The target is a putative toxin-antitoxin system antitoxin component (TIGR02293 family) from Chitinivorax.

Target sequence: MPQAKPFTFVAVEAQDDGDDYSRLSQLLAIPVNDELGLAEQISAGLPLAAVAMLTNAGIKRSEIISLVAPARTLQHRQSKGEPLNPEESERAVRLARVLTQAEVVFAEHEAAIAWLRRPLQRFNGKSPLDMLKTDVGCRLVENYLNEIDEGYAA

Starting binder sequence: DDEIEEIVNIVKQAYSNAFNVKKQAKAILRAADDDDDDDDDDAKAQAKNYKVFVKFILDSAKRFIKKKFKNPELLELAEELLEEAMEQLEQ

Modelled complex:
């Protein structure tokens, strides 16, 4: 095997070091290092691989269809090689950010996923994932995650 | 030269993301082969889809670089790096 190439690429395994953009980059399959770059990626449209990565992270296809884009839209984009549109990309980013925040708060991926699916009385029996269907619902989930992270429910 | 380093870092990130997609797709294929008969087409379609998603990731990085950088010599560098990344992912 010749090894004269100057750019030998090495994959970095997923490491949860608290860098929001590193985890988002992995979850969404995009190069991103700051909020401006994230906005540019949303505007350009996320790759369909972002859906695959969210599914591999434990998000069910029914949840993707409910939160990001309808099944027929995803099938069409896959057949055409098209990225998500900006609105679908924003919803995928919203899901990824909440998942990342939950992973930090609960210190474990499986615990974060389980919590995101748990019906909660404070959300009138809806799960945190269900709340992500709206911007206001997402803010309520993020606020609750901040409360939990700060340690005490009073 | 700061731009060259930035492009190299973008492609490194895209490579790592594409590698993770490939790795996870292979794990899904191994987990799926114990199902009832008759549905092997879905597992095969998922196996073939990872190569499409790898291409989507690299194409996404290319679009991002083209939007951010205007110098045609930098864009040519980016394309060479992405081709090298794709070749390494085919291993």
């Amino acid at each position: 095997m010749p090894q004269a190439k100057p750019f030998t690429f090495v994959a970095v395994e997923a490491q949860d070091d608290g860098d929001d953009y590193s985890r988002l980059s992995q979850l969404l399959a995009i190069p991103v290092n700051d909020e401006l770059g994230l906005a540019e990626q949303i505007s350009a449209g996320l790759p369909l691989a972002a859906v695959a990565m969210l599914t591999n992270a434990g998000i069910k296809r029914s949840e993707i269809i409910s939160l990001v884009a309808p099944a027929r839209t995803l099938q069409h984009r896959q057949s055409k090689g098209e990225p998500l549109n900006p609105e679908e990309s924003e919803r995928a980013v919203r899901l990824a950010r909440v998942l990342t925040q939950a992973e930090v708060v609960f210190a474990e991926h499986e615990a974060a996923i389980a919590w995101l699916r748990r019906p909660l009385q404070r959300f009138n029996g809806k799960s945190p994932l269900d709340m992500l269907k709206t911007d206001v619902g997402c803010r309520l989930v993020e606020n609750y995650l901040n409360e939990i992270d700060e340690g005490y429910a009073a | 030269d700061d731009e060259i380093e930035e492009i190299v870092n973008i492609v490194k990130q895209a490579y790592s993301n594409a590698f993770n997609v490939k790795k996870q797709a292979k794990a899904i294929l191994r987990a799926a082969d114990d199902d009832d008969d008759d549905d092997d087409d879905d597992a095969k379609a998922q196996a073939k889809n990872y190569k499409v998603f790898v291409k989507f990731i690299l194409d996404s990085a290319k679009r991002f670089i083209k939007k951010k950088f205007k110098n045609p010599e930098l864009l040519e560098l980016a394309e060479e790096l992405l081709e090298e990344a794709m070749e390494q992912l085919e291993q």

All structures and binding effects described here were predicted by computation, and none was measured.

The substitution K67M made the modelled interaction stronger. Lys67, on the binder's second helix, had only grazed the target's Ser43 and Ala44, whereas methionine settled against Ala44. Methionine keeps a long, flexible chain but has no charge, so it was probably easier to lay against the small nonpolar side chain of an alanine. This variant became the baseline.

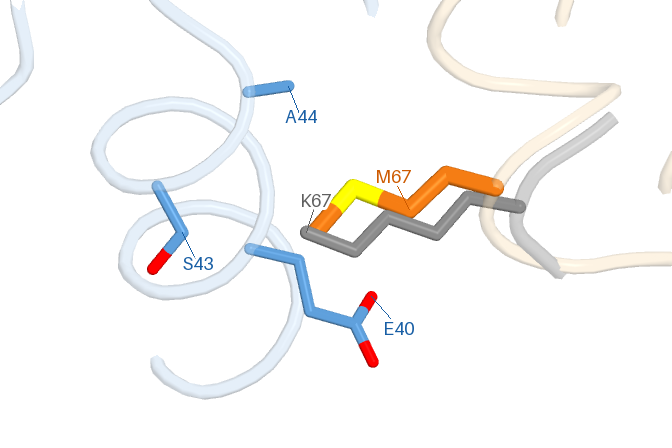
K67M is shown near the target's Glu40, Ser43 and Ala44, with the old side chain in gray, the new one in orange and target residues in blue. Each close-up shows one of several predicted models, with close polar atoms joined by dashes; the text goes by what most predictions agree on, which may be fewer bonds.

With M67L, the modelled interaction became far weaker. Met67 had rested on the target's Ala44, but the leucine variant could not be placed reliably on the target at all. Both residues are hydrophobic, which suggests that shape mattered: leucine is shorter and branched, and may have been unable to follow the path open to methionine or lysine. Met67 was kept.

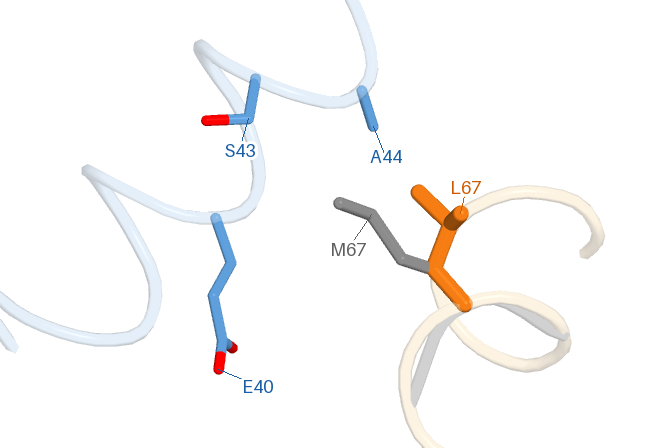
M67L, with the variant laid onto the earlier design's pose, is shown beside the target's Glu40, Ser43 and Ala44.

The variant Y15W+F56Y+A61L+R63H weakened the modelled interaction greatly and was dropped. In the baseline, Tyr15 on the binder's first helix lay along the target's Phe9, Val10 and Ala11. On the second helix, Phe56 met the target's Leu48 and Gly81, Ala61 sat just within reach of Pro31, and Arg63 hydrogen-bonded to the backbone of Gly45 while leaning on Pro83. Three substitutions added bulk and the fourth shortened a hydrogen-bond donor. Crowding or lost reach could have been responsible, but the variant had no dependable bound structure, and no single change could be blamed.

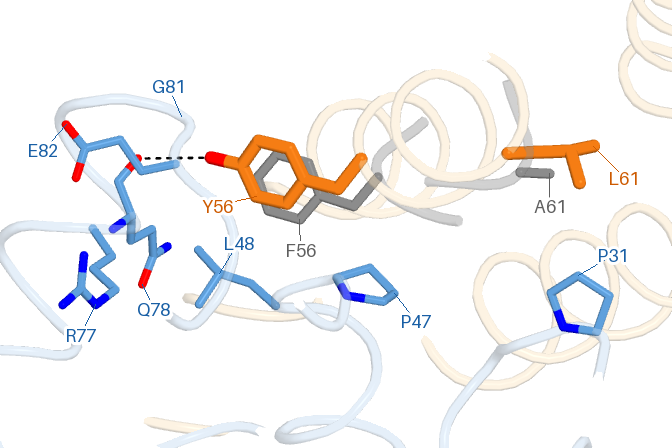
F56Y and A61L are shown with the target's Pro31, Pro47, Leu48, Arg77, Gln78, Gly81 and Glu82.

Q13N also led to a much weaker modelled interaction. Gln13, on the binder's first helix, had lain against the target's Pro31 and formed hydrogen bonds to Asn33 and the backbone of Val32. With asparagine, the binder's position became uncertain. Asparagine offers the same amide on a chain one methylene shorter, so the likely problem was reaching this target loop. Gln13 stayed.

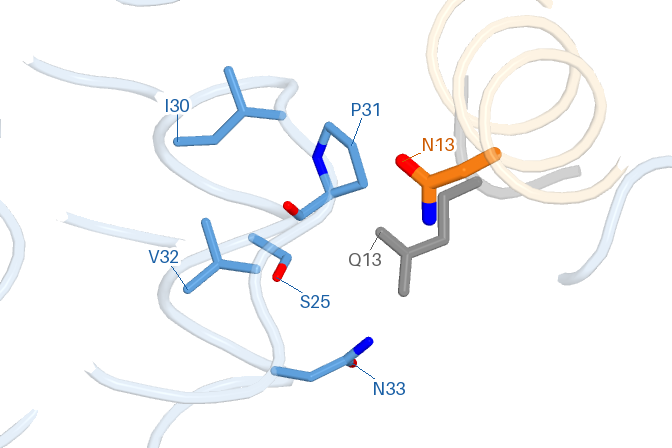
Q13N is shown with the target's Ser25, Ile30, Pro31, Val32 and Asn33.

When R63K was tested, the modelled interaction weakened sharply. The binder's Arg63 had bridged the target's Gly45 backbone and Pro83, and the lysine variant gave no trustworthy complex. Positive charge alone was apparently insufficient. Arginine's flat guanidinium group can donate hydrogen bonds while lying against a proline ring, a combination that lysine imitates poorly. The baseline retained arginine.

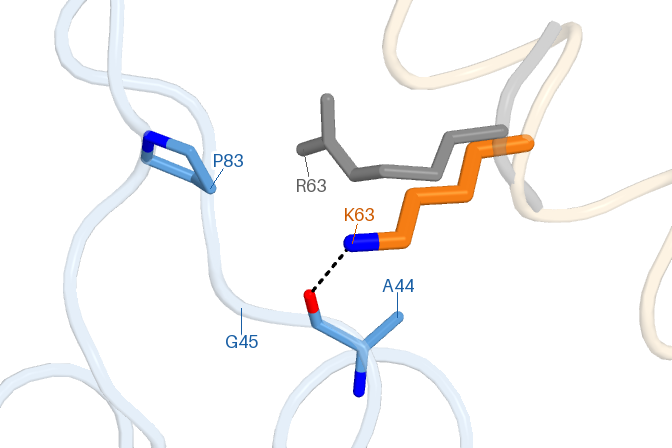
R63K is shown with the target's Ala44, Gly45 and Pro83.

For I10L+Q24I+Q46F+Q88E, the modelled interaction was far weaker, and the set was discarded. The binder's Ile10 had contacted the target's Pro31, Gln24 had skimmed Gln26, Met53 and Asn56, and Gln46 had rested on Ala52. On the third helix, Gln88 had lain against the target's Phe9 and hydrogen-bonded to the backbone of Phe7 and Phe9. The substitutions altered shape, polarity and charge at widely separated sites, and without a credible bound arrangement their effects could not be separated.

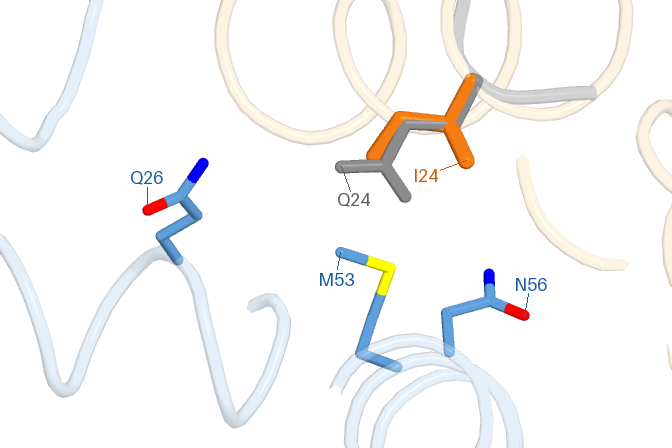
Q24I, with the variant laid onto the earlier design's pose, is shown beside the target's Gln26, Met53 and Asn56.

Combining V11I+N17G+N49Q+E84K weakened the modelled interaction by a large margin, leaving the baseline in place. The binder's Val11 and Glu84 had both touched the target's Phe9, Glu84 had also formed a salt bridge with Lys5, and Asn49 had brushed Gln78. Asn17, on the first helix, had rested on the target's Ala29 and hydrogen-bonded to the Ser25 side chain and the backbone of Ser25 and Ile30. Glycine cannot supply those side-chain bonds and tends to destabilize helices, while lysine at position 84 could repel the target's Lys5. Both were plausible causes, but neither was isolated, and the variant's placement was unresolved.

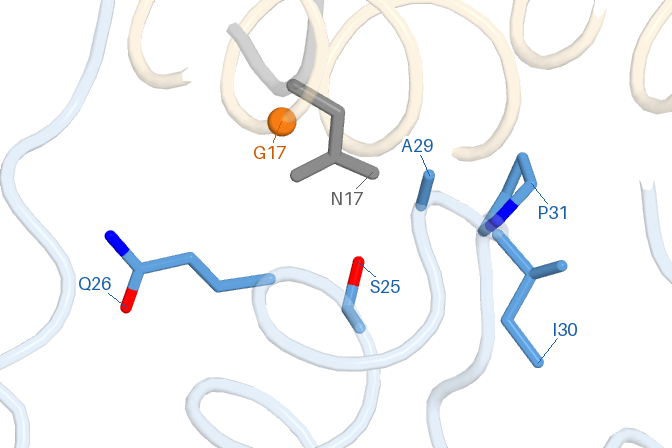
N17G, with the variant laid onto the earlier design's pose, is shown beside the target's Ser25, Gln26, Ala29, Ile30 and Pro31.

A14S strengthened the modelled interaction. On the binder's first helix, serine made only the same glancing contact with the target's Pro31 as alanine had, so the local contacts did not explain the gain. Farther away, the binder's Gln46 acquired hydrogen bonds to the target's Asn56 and the backbone of Ala52, perhaps through a small shift in how the helices sat. Ser14 joined Met67 in the baseline.

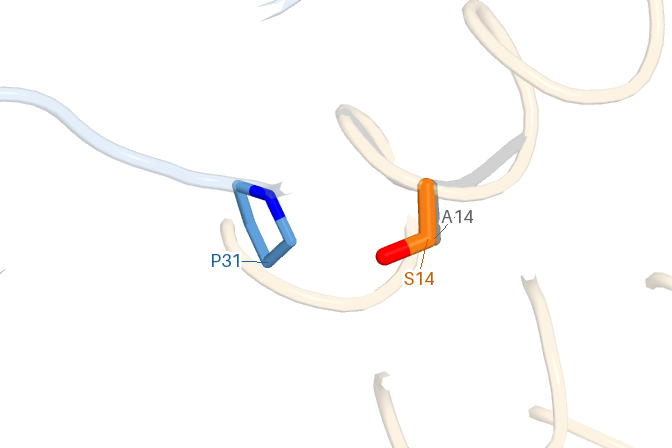
A14S is shown beside the target's Pro31.

The modelled interaction grew weaker with N49T. Both side chains at this second-helix position lay at the very edge of contact with the target's Gln78. However, the binder's nearby Gln46 lost its hold on Ala52 and its hydrogen bond to Asn56. Threonine branches close to the backbone and might have disturbed this stretch of helix, although that link was uncertain. Asn49 was retained.

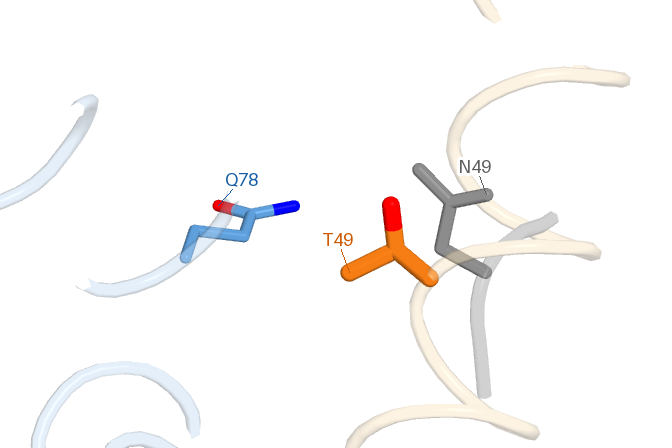
N49T is shown beside the target's Gln78.

K12F+L77I+E84I+Q88L produced a far weaker modelled interaction and was set aside. The binder's Lys12 had lain against the target's Phe7 and Phe9, whereas phenylalanine met Thr8 instead. On the third helix, Leu77 had grazed the target's Ala4, Glu84 had touched Phe9, and Gln88 had held the backbone of Phe7 and Phe9; none of their replacements kept a lasting contact. The binder's Val8 also lost the target's Phe7, and Ser16 lost Ala11 and Val12. Together, the substitutions seemed to loosen the target's extended N-terminal segment, showing that a more hydrophobic surface need not suit an aromatic partner.

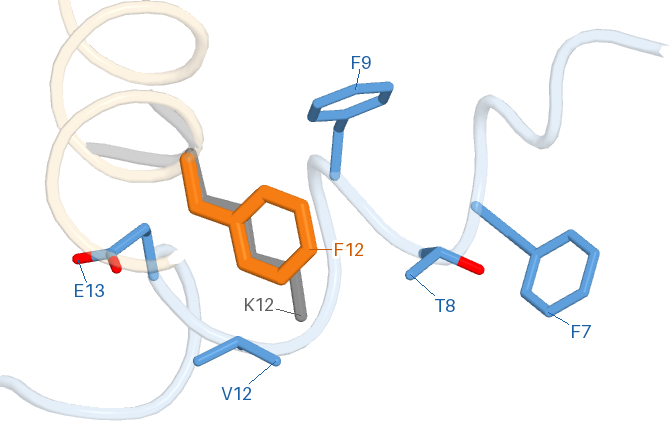
K12F is shown with the target's Phe7, Thr8, Phe9, Val12 and Glu13.

On its own, Q88E left the modelled interaction essentially unchanged. Glutamate still lay against the target's Phe9 but lost the backbone hydrogen bonds to Phe7 and Phe9, consistent with its lack of an amide donor. The binder's Lys12 also slipped off Phe9. These contacts evidently could be spared in this setting. With nothing gained, Gln88 remained.

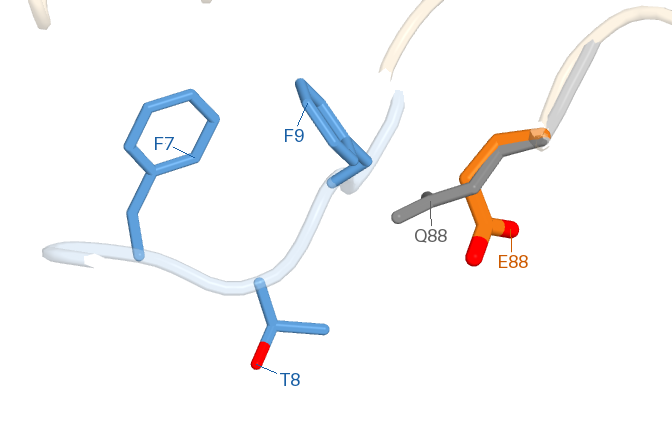
Q88E is shown with the target's Phe7, Thr8 and Phe9.

I57V made no appreciable difference to the modelled interaction. Ile57, on the binder's second helix, had fitted against the target's Ala29 and Ala49, while the smaller valine only skimmed these and Pro47. The hydrogen bonds from the binder's Gln46 disappeared too, casting doubt on them as the explanation for the A14S and N49T results. The baseline kept Ile57.

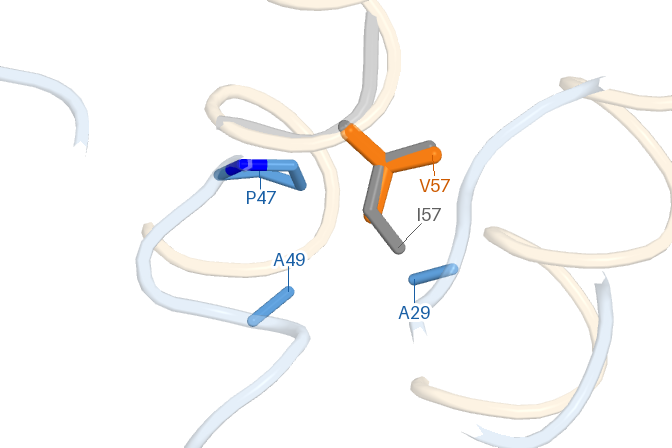
I57V is shown with the target's Ala29, Pro47 and Ala49.

With V8Q+Q24I+F56S+S60N, the modelled interaction became stronger. On the binder's first helix, Gln8 preserved valine's contact with the target's Phe7, and Ile24 traded a hydrogen bond to Asn56 for close contact with Met53 and Asn56. On the second helix, Phe56 had lain against the target's Leu48, Gln78 and Gly81; the much smaller serine met Pro47 and hydrogen-bonded to the backbone of Ala49. Asn60 kept serine's contact with Pro47 and added hydrogen bonds to Gln41 and the backbone of Gly45. The binder's Phe64 also reached the target's Pro31, while Gln46 let go of Ala52 and Asn56.

Polar side chains may have suited the exposed backbone around the target's Pro47, and isoleucine the nonpolar Met53, but no substitution could be credited individually. All four entered the baseline.

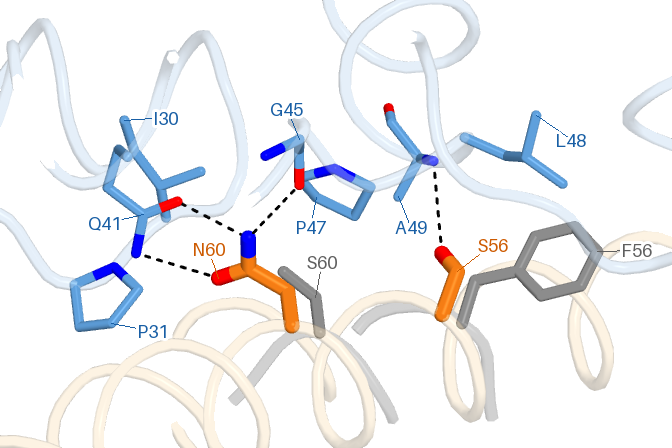
F56S and S60N are shown with the target's Ile30, Pro31, Gln41, Gly45, Pro47, Leu48 and Ala49.

After I4V+Q8K+N9S+F64V, the modelled interaction was about as strong as before. On the binder's first helix, position 4 lost a faint contact with the target's Pro2, position 8 lost Phe7, and position 9 made no persistent contact in either form. Phe64 had covered the target's Pro31, Gly37, Glu40 and Gln41, whereas valine merely brushed Gln41 and Ala44. The binder's Lys68 gained contact with the target's Glu40, possibly offsetting some of the loss. The variant was not adopted.

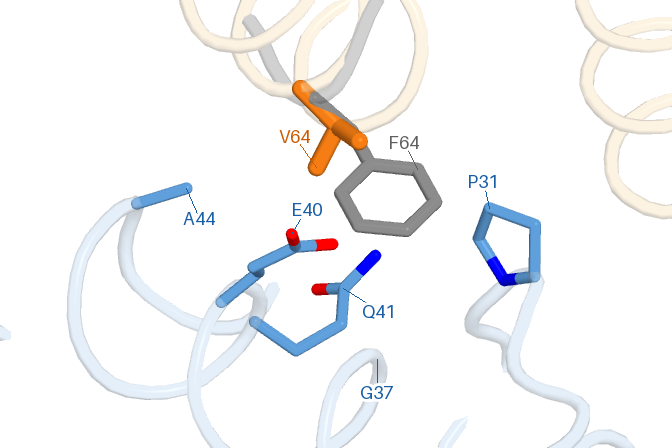
F64V is shown with the target's Pro31, Gly37, Glu40, Gln41 and Ala44.

The modelled interaction held steady with I10L. Leucine on the binder's first helix met the target's Pro31 as isoleucine had, suggesting that either branching pattern could cover the ring, and Ile10 was kept. Three parts of I10L+Q24I+Q46F+Q88E had now been tolerated in other variants. That left Q46F as a suspect for the earlier loss, although the combination itself or the different baseline could also have been responsible.

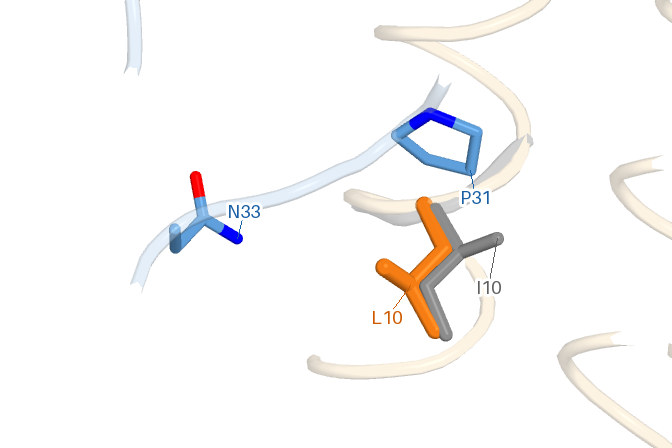
I10L is shown with the target's Pro31 and Asn33.

The best design carried V8Q+A14S+Q24I+F56S+S60N+K67M. Its modelled interaction was far stronger than that of the starting binder, and its interface was predicted with confidence.

Final binder sequence: DDEIEEIQNIVKQSYSNAFNVKKIAKAILRAADDDDDDDDDDAKAQAKNYKVFVKSILDNAKRFIKMKFKNPELLELAEELLEEAMEQLEQ

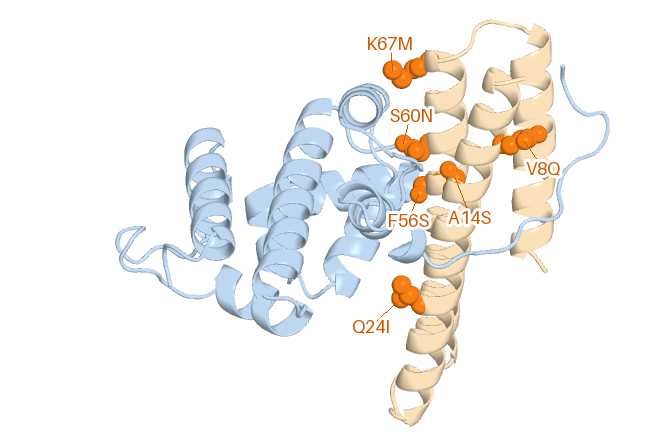
The whole final complex is shown with the target in pale blue, the binder in pale orange and the side chains that differ from the start as orange spheres.

Against this target, the predictions favored a binder that combined nonpolar contact with hydrogen bonds to exposed loop backbone. Binder residues Val11, Tyr15, Leu81, Glu84, Ala85 and Gln88 surrounded the target's Phe9. Along the target's stretch from Ser25 to Val32, the preferred design used an aliphatic residue at binder position 10, the full reach of glutamine at 13, serine at 14 and an asparagine amide at 17. Nonpolar binder residues Val21 and Ile24 covered the target's Met53, and Phe53 and Ile57 flanked its Ala49. Around the target's Ala44, Gly45 and Pro47, the favored arrangement was small polar residues at binder positions 56 and 60, supported only as part of a group, with arginine at 63 and flexible, uncharged methionine at 67.

The predictions tolerated Leu10, Val57 and Glu88 in the binder. They argued against shortening Gln13, exchanging Arg63 for lysine, placing branched residues such as threonine at 49 or leucine at 67, and making the surface facing the target's N-terminal segment more hydrophobic at several positions at once.